# Mutating a nanobody against an Asticcacaulis toxin

The target is a toxin from Asticcacaulis, possibly a single domain of it.

Target sequence: MATYSLTADADRDLTAIYFYTFDSFGENQADLYTNRMISAFELLAQMPFSGRKVAHIHSDTRSFPHESHVIYYEVVDSDVVIIRILHHAQDPLRQFK

Starting nanobody, numbered sequentially along the chain: EVQLVESGGGTVQPGGSLRLSCEVSGTSSDRRSSGWDRQAPGKQRELVATISMFGVPTYADSVKGRFAISRDKDKNTVYLEMNNLKPEDTAVYYCDVQLPSGSPYSSSISWGQGTQVTVSS

Co-folded model of the target and the binder:
């Protein structure tokens, strides 16, 4: 069974997205947006190579655009590890370190 | 009103295992974080484990590798599986639930009444 997990950084990213959406658009929109993000994680778990390699960030990192954000992840032993979830206007090199 | 009922405590020998349960009622929100704290007699209350609203666990160093927190959304239940129990794990264990309530800085925490775990040797 293919699985995904979130790093602590990705958990913080998604939590920040949830509260921003909650504060700006209300609880229903925060729930809907984050549910769609989780569905994207589940899709990536089933098809781990759907994202584009972004070797300029890290050799094993892939990116997958989703709505206003980009999901950055790695594939480890057929499991997906979600590393960061950044707004598409953010510079990933600055956000990764 | 949010209500929490802990269960699964008891007395075990060192090296034994217990599974604590925390049933949550009075809310339909899936977006909540939960945790377990413990307090031994004469000691400060300490954080044992948390699970974020997106299912990411954290653990106190003293329990890493021995305890596992999990959540069953369908049953509104948070679990703490405790393995390789030691006398120093003896405490009352309390679960908590933190619900978002508008802004990220105005969450409310609900606590259960606790369940006793005793590791006797």
């Amino acid at each position: 069974m293919a699985t995904y997990s979130l790093t602590a950084d990705a958990d913080r990213d998604l939590t920040a997205i949830y509260f921003y959406t909650f504060d700006s658009f209300g609880e229903n929109q925060a729930d809907l947006y984050t549910n769609r993000m989780i569905s994207a994680f589940e899709l990536l778990a089933q098809m781990p190579f759907s994202g584009r390699k972004v070797a300029h960030i890290h050799s094993d990192t892939r990116s997958f655009p989703h709505e206003s954000h980009v999901i950055y992840y790695e594939v480890v032993d057929s499991d997906v590890v979600i590393i960061r979830i950044l707004h598409h206007a953010q510079d990933p090199l600055r956000q990764f370190k | 009103e949010v209500q929490l009922v802990e269960s699964g405590g008891g007395t075990v020998q060192p090296g034994g295992s217990l599974r604590l349960s925390c049933e949550v009622s009075g809310t339909s929100s899936d977006r909540r974080s939960s945790g377990w704290d413990r307090q031994a007699p004469g000691k400060q209350r300490e954080l044992v484990a948390t699970i974020s609203m997106f299912g990411v666990p954290t653990y106190a160093d003293s329990v890493k590798g021995r305890f596992a927190i999990s959540r069953d959304k369908d049953k509104n239940t948070v679990y703490l599986e405790m393995n390789n129990l030691k006398p120093e794990d003896t405490a009352v264990y309390y679960c908590d639930v933190q619900l978002p309530s508008g802004s990220p800085y105005s969450s409310s925490i609900s606590w259960g009444q606790g369940t006793q775990v005793t590791v006797s040797s």

All structures and binding outcomes here are predictions from computed models of the interface, not measurements.

## Trial 1: S52->T

Q: What does S52->T in the binder's CDR2 do?

A: Predicted binding is much weaker. S52 hydrogen-bonds to D11 on a target helix, whereas the threonine variant has no reliable pose. Threonine keeps the hydroxyl, so its extra methyl may crowd the site or turn that hydroxyl away.

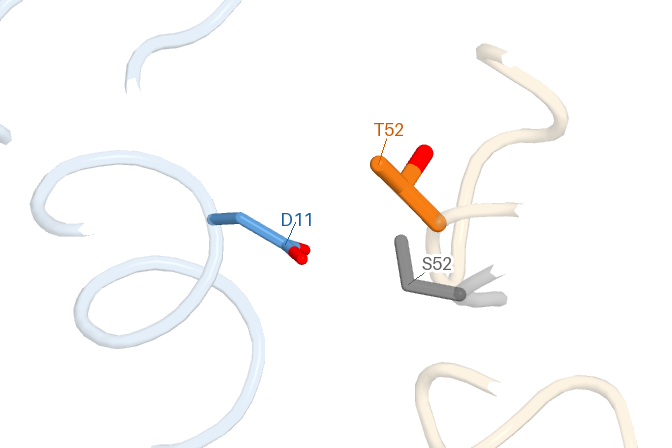
S52->T beside target D11, with the old side chain in gray, the new one in orange and target residues in blue. Only one of the repeated predictions is pictured each time, with dashes for its possible hydrogen bonds; the discussion ignores those that don't recur across predictions.

## Trial 2: F54->L

Q: How does F54->L, also in CDR2, fare?

A: It is predicted to bind far worse. F54 lies against the target's helical residues L14, T15, Y18, T34 and I38. With leucine, the model cannot place the binder confidently. Leucine is hydrophobic too, but probably cannot cover the same surface as a flat ring.

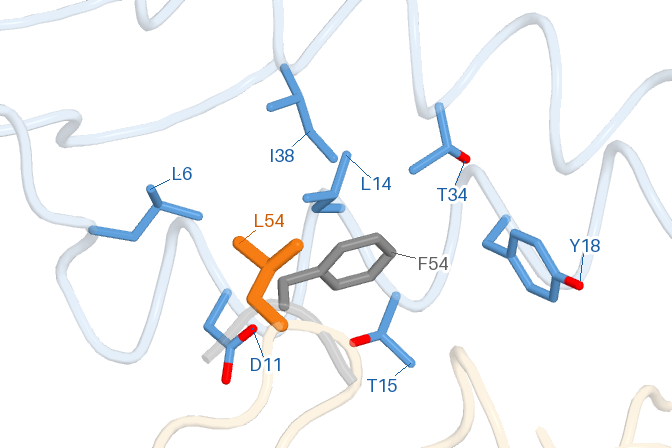
F54->L with target L6, D11, L14, T15, Y18, T34 and I38.

## Trial 3: S101->N

Q: Does S101->N in CDR3 make a difference?

A: Predicted binding is about the same, and the starting design remains the running best. S101 only grazes target F22, and asparagine finds no lasting partner. Binder F54 also loses touch with target I38, at no evident cost.

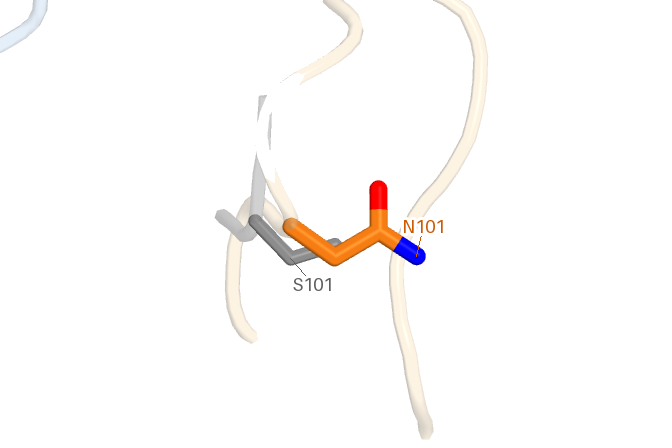
S101->N, with no target residue near enough to be drawn.

## Trial 4: F54->I

Q: What about F54->I?

A: The modelled interaction gets much weaker. No dependable pose remains to replace the ring's packing around target L14, T15 and Y18. Isoleucine and leucine branch differently yet fare alike, suggesting that this patch needs more than hydrophobicity.

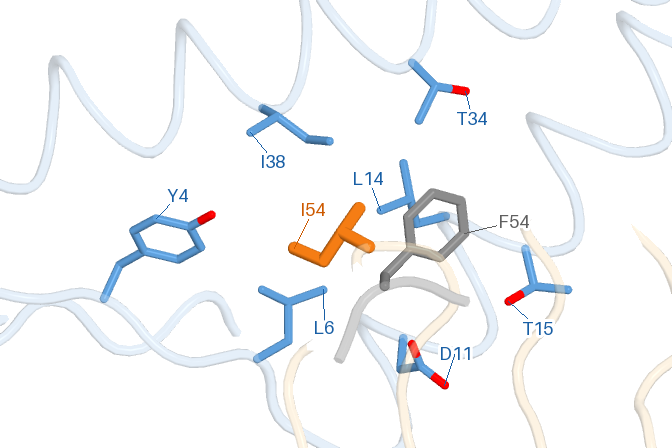
F54->I with target Y4, L6, D11, L14, T15, T34 and I38.

## Trial 5: P100->R and G102->R

Q: What follows from pairing P100->R with G102->R in CDR3?

A: Predicted binding hardly changes, and neither mutation is kept. P100 rests on target Y18 and F19, while G102 skims F22 and D23. Both arginines merely brush F19, and binder R31 loses its hydrogen bond to target T34. The pair could hide a gain offset by a loss.

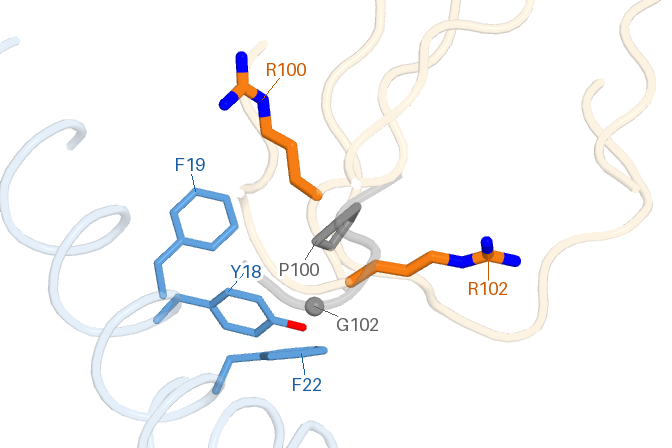
P100->R and G102->R with target Y18, F19 and F22.

## Trial 6: R31->Y and R32->Y

Q: How do R31->Y and R32->Y in CDR1 perform together?

A: The design is predicted to bind better, and both mutations enter the running best. Binder R31 packed against target Y18 and hydrogen-bonded to T34 and N35. Binder Y31 keeps the Y18 contact and the N35 bond, and also lies against target D31, T34, N35 and I38. A ring with a hydroxyl plausibly suits this partly polar, partly hydrophobic surface. Position 32 has no stable contact before or after, although this trial cannot divide the credit.

Nearby, binder S28 now hydrogen-bonds to target E27, and S29 touches E27 and bonds to target D31. Binder F54, V56 and P104 lose their contacts with target I38, L6 and F19, respectively.

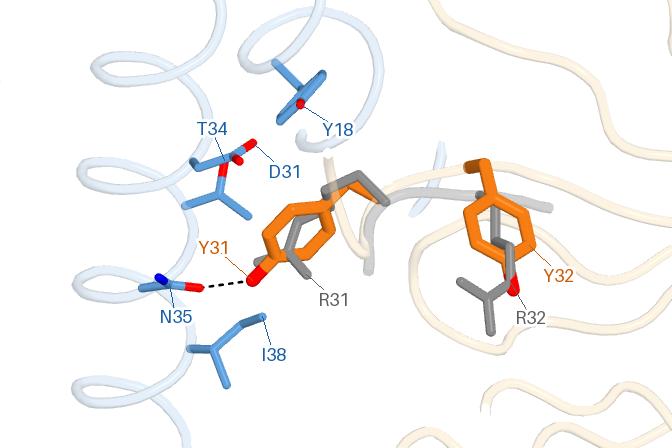
R31->Y and R32->Y with target Y18, D31, T34, N35 and I38.

## Trial 7: G102->R

Q: What does G102->R do by itself?

A: It is predicted to strengthen binding and joins the running best. Glycine scarcely reached target F22, whereas arginine packs against it, offering a long chain and flat guanidinium group to the ring. P100->R may have masked this benefit in trial 5, but CDR1 has also changed since then.

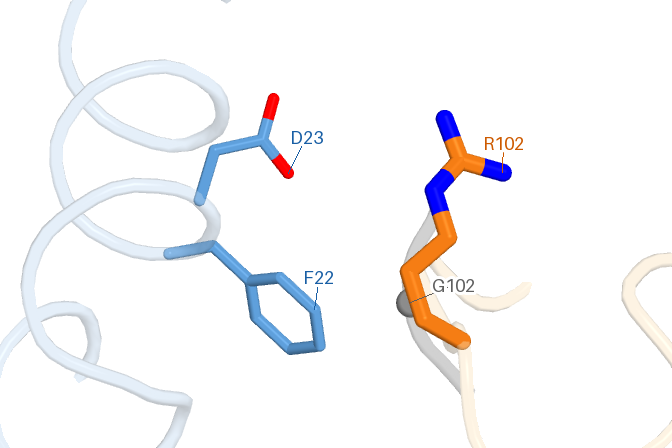
G102->R with target F22 and D23.

## Trial 8: D30->I

Q: What is the effect of D30->I in CDR1?

A: Predicted binding stays level, so the running best is unchanged. Binder D30 had no consistent partner, while isoleucine touches target D31. Binder S29 gains a hydrogen bond to target E27, and V56 regains target L6, but the earlier S28 and S29 contacts disappear. Gains and losses seem to cancel.

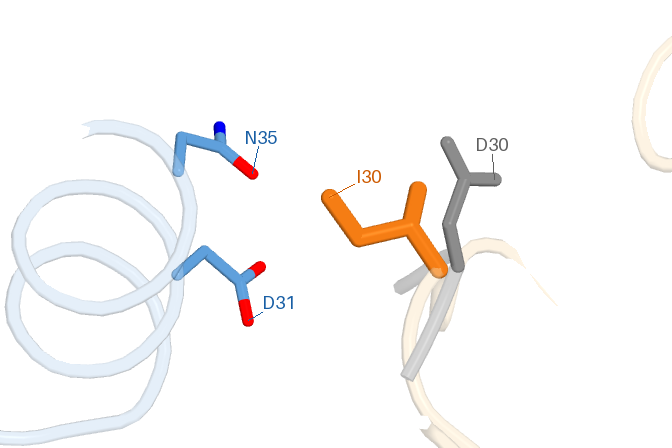
D30->I with target D31 and N35.

## Trial 9: Y31->E

Q: How does the binder respond to Y31->E?

A: Predicted binding is far weaker. Tyrosine spanned target Y18, D31, T34 and I38 and bonded to N35, while the glutamate variant yields no trustworthy pose. Losing the ring and bringing a negative charge near target D31 could both contribute.

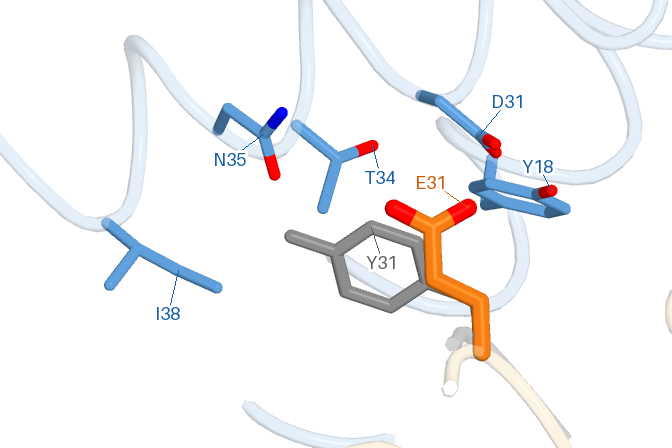
Y31->E laid onto the earlier design's pose, with target Y18, D31, T34, N35 and I38.

## Trial 10: Y31->L and V56->A

Q: What happens with Y31->L in CDR1 plus V56->A in CDR2?

A: The pair is predicted to weaken binding greatly, and the binder's placement becomes uncertain. Leucine lacks the ring and hydrogen-bonding ability of binder Y31, and alanine trims a valine that rested on target D11. This trial alone cannot say which matters more.

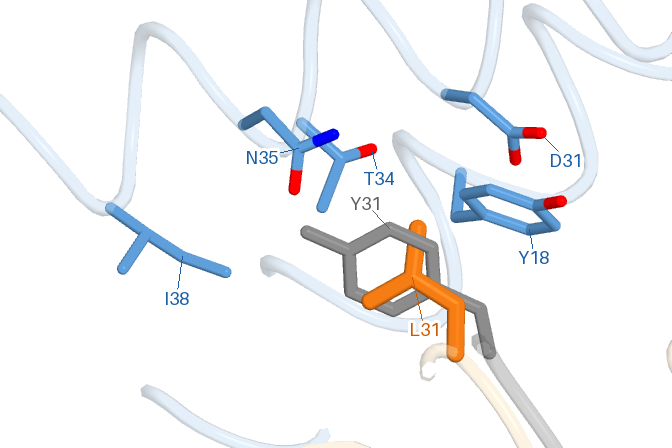
Y31->L with target Y18, D31, T34, N35 and I38.

## Trial 11: V56->A

Q: And V56->A alone?

A: The modelled interaction is essentially unchanged, and the running best keeps valine. Alanine still touches target D11 and adds a backbone hydrogen bond to it, while binder S29 gains a bond to target Y18. This tolerance points to Y31->L as the likely cause of the loss in trial 10.

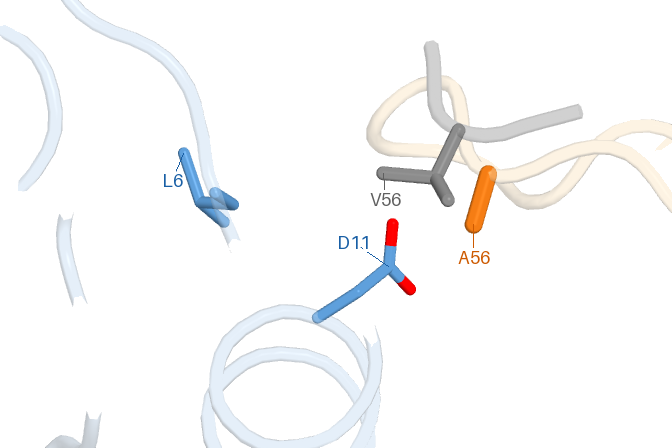
V56->A with target L6 and D11.

## Trial 12: S28->R

Q: What comes of S28->R in CDR1?

A: It is predicted to bind much worse. Serine hydrogen-bonded to target E27. Arginine could in principle form a salt bridge there, but no convincing pose emerges. Its length may not fit, though there are no contacts to confirm that.

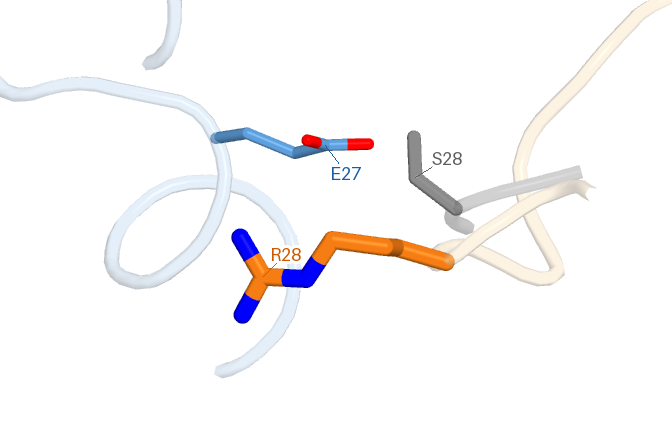
S28->R with target E27.

## Trial 13: Y31->I

Q: Where does Y31->I leave the binder?

A: The modelled interaction gets far weaker, and the pose is again unresolved. Isoleucine cannot reproduce tyrosine's hydrogen bond to target N35, and probably cannot stretch from Y18 to I38. Hydrophobic bulk alone appears insufficient.

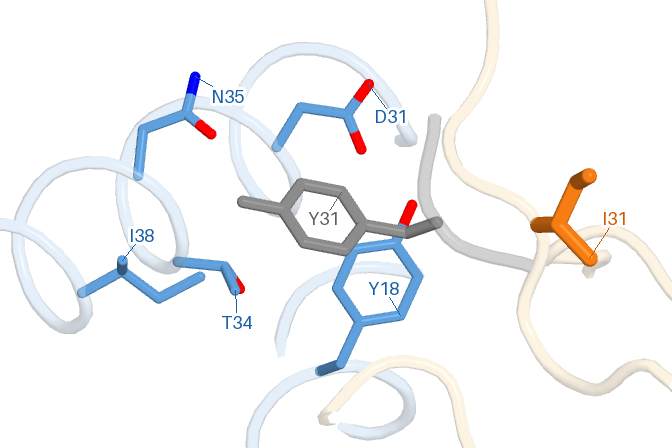
Y31->I laid onto the earlier design's pose, with target Y18, D31, T34, N35 and I38.

## Trial 14: F54->W

Q: What does F54->W bring to CDR2?

A: Predicted binding drops sharply. In the running best, F54 sits against target L14, T15 and T34, but tryptophan gives no credible pose. With both smaller aliphatic residues and a larger aromatic faring badly, the site seems to select phenylalanine's size and shape.

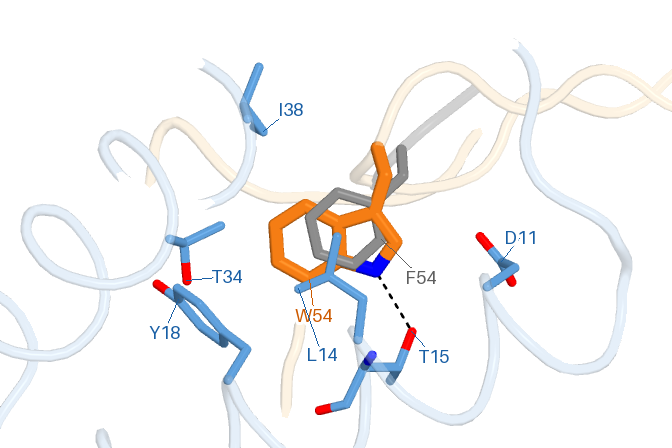
F54->W with target D11, L14, T15, Y18, T34 and I38.

## Trial 15: Y31->L and R102->H

Q: How does Y31->L fare alongside R102->H?

A: The design is predicted to bind far worse. Leucine retains contact with target Y18, D31 and T34 but loses I38 and the N35 bond. Binder S28 and S29 also let go of target E27 and D31. Histidine lies against target F22, as arginine did. The lost contacts implicate CDR1, although a cost from histidine cannot be excluded.

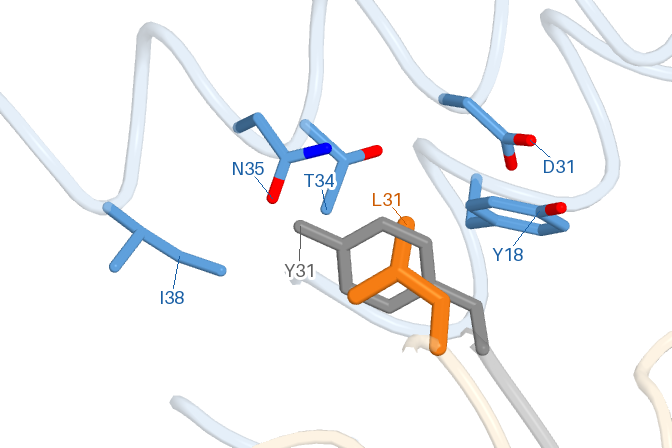
Y31->L with target Y18, D31, T34, N35 and I38.

## Trial 16: V56->D and R102->G

Q: What results from V56->D with R102->G?

A: Predicted binding is much weaker. Aspartate touches target D11 as valine did, but now places like charges close together. Glycine gives up the packing against target F22, undoing trial 7. Both probably contribute, in unknown shares.

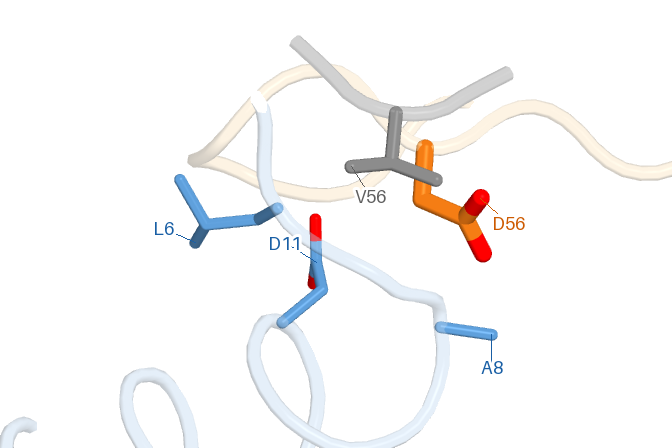
V56->D with target L6, A8 and D11.

## Trial 17: Y31->R

Q: What if Y31->R restores the starting residue?

A: It is predicted to weaken binding greatly. Arginine keeps the target Y18 contact and N35 bond and forms a salt bridge with target D31, while binder V56 regains target L6. However, packing against target T34 and I38 disappears, as do the S28 and S29 contacts.

Since binder Y32 is still present, this trial isolates the value of Y31. Its ring apparently offers more than a salt bridge, perhaps partly by positioning the loop.

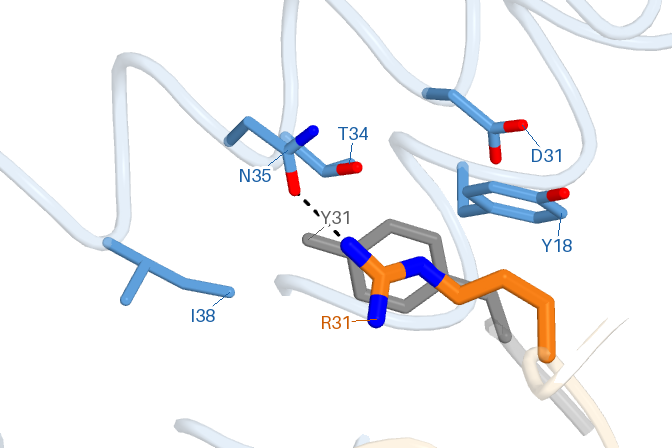
Y31->R with target Y18, D31, T34, N35 and I38.

## Trial 18: L99->T

Q: What does L99->T do in CDR3?

A: The modelled interaction gets stronger, and the mutation is kept. Neither leucine nor threonine makes a persistent target contact. Further along the loop, however, binder Y105 now packs against target F19 and forms a backbone hydrogen bond to D23. The effect looks indirect, with threonine perhaps letting CDR3 settle differently.

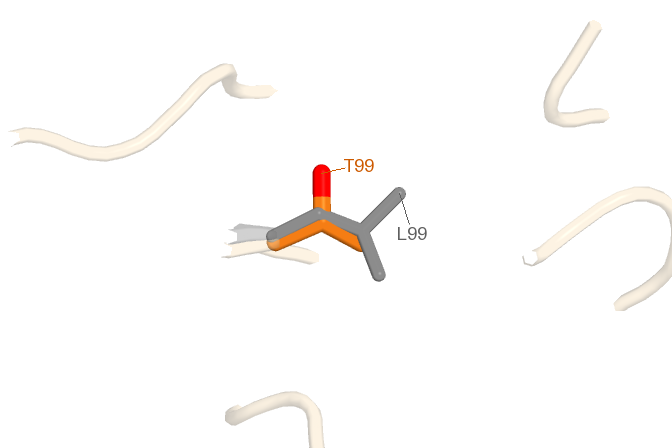
L99->T, with no target residue near enough to be drawn.

## The final design

The best design overall comes from trial 18 and carries R31->Y, R32->Y, L99->T and G102->R. It is predicted to bind far better than the start, with moderate confidence in the modelled interface.

Final sequence: EVQLVESGGGTVQPGGSLRLSCEVSGTSSDYYSSGWDRQAPGKQRELVATISMFGVPTYADSVKGRFAISRDKDKNTVYLEMNNLKPEDTAVYYCDVQTPSRSPYSSSISWGQGTQVTVSS

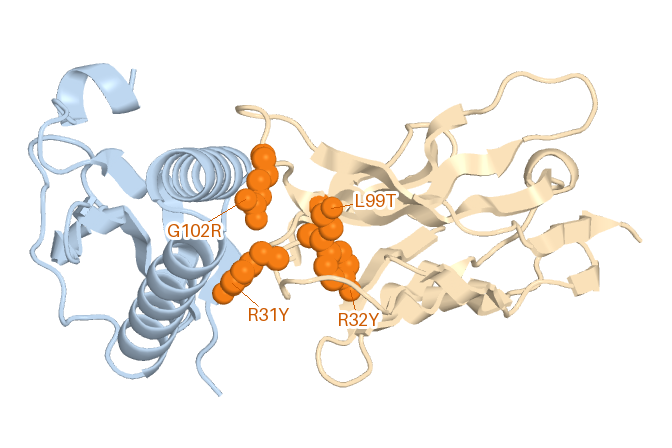
The whole final complex, with the target pale blue, the binder pale orange and side chains that differ from the start as orange spheres.

## What this target wants from a binder

The predictions favor aromatic rings laid on the target's helices, flanked by small hydrogen-bonding residues. In CDR1, that means tyrosine at binder position 31, covering target Y18, D31, T34 and I38 and bonding to N35. Serines at 28 and 29 engage the acidic E27 and D31.

In CDR2, they favor phenylalanine at 54 against target L14, T15 and T34, serine at 52 bonding to D11, and a small neutral valine or alanine at 56. Binder M53, never varied, rests on target Y18.

In CDR3, binder P100 covers target Y18, F19 and F22, while Y105 reaches F19 and D23. Threonine at 99 seems to help indirectly. Arginine is favored over glycine at 102, although its F22 contact is not a steady feature of the final model.

The predictions argue against aliphatic or charged residues at binder position 31, leucine, isoleucine or tryptophan at 54, threonine at 52, arginine at 28, and probably an acidic side chain facing target D11.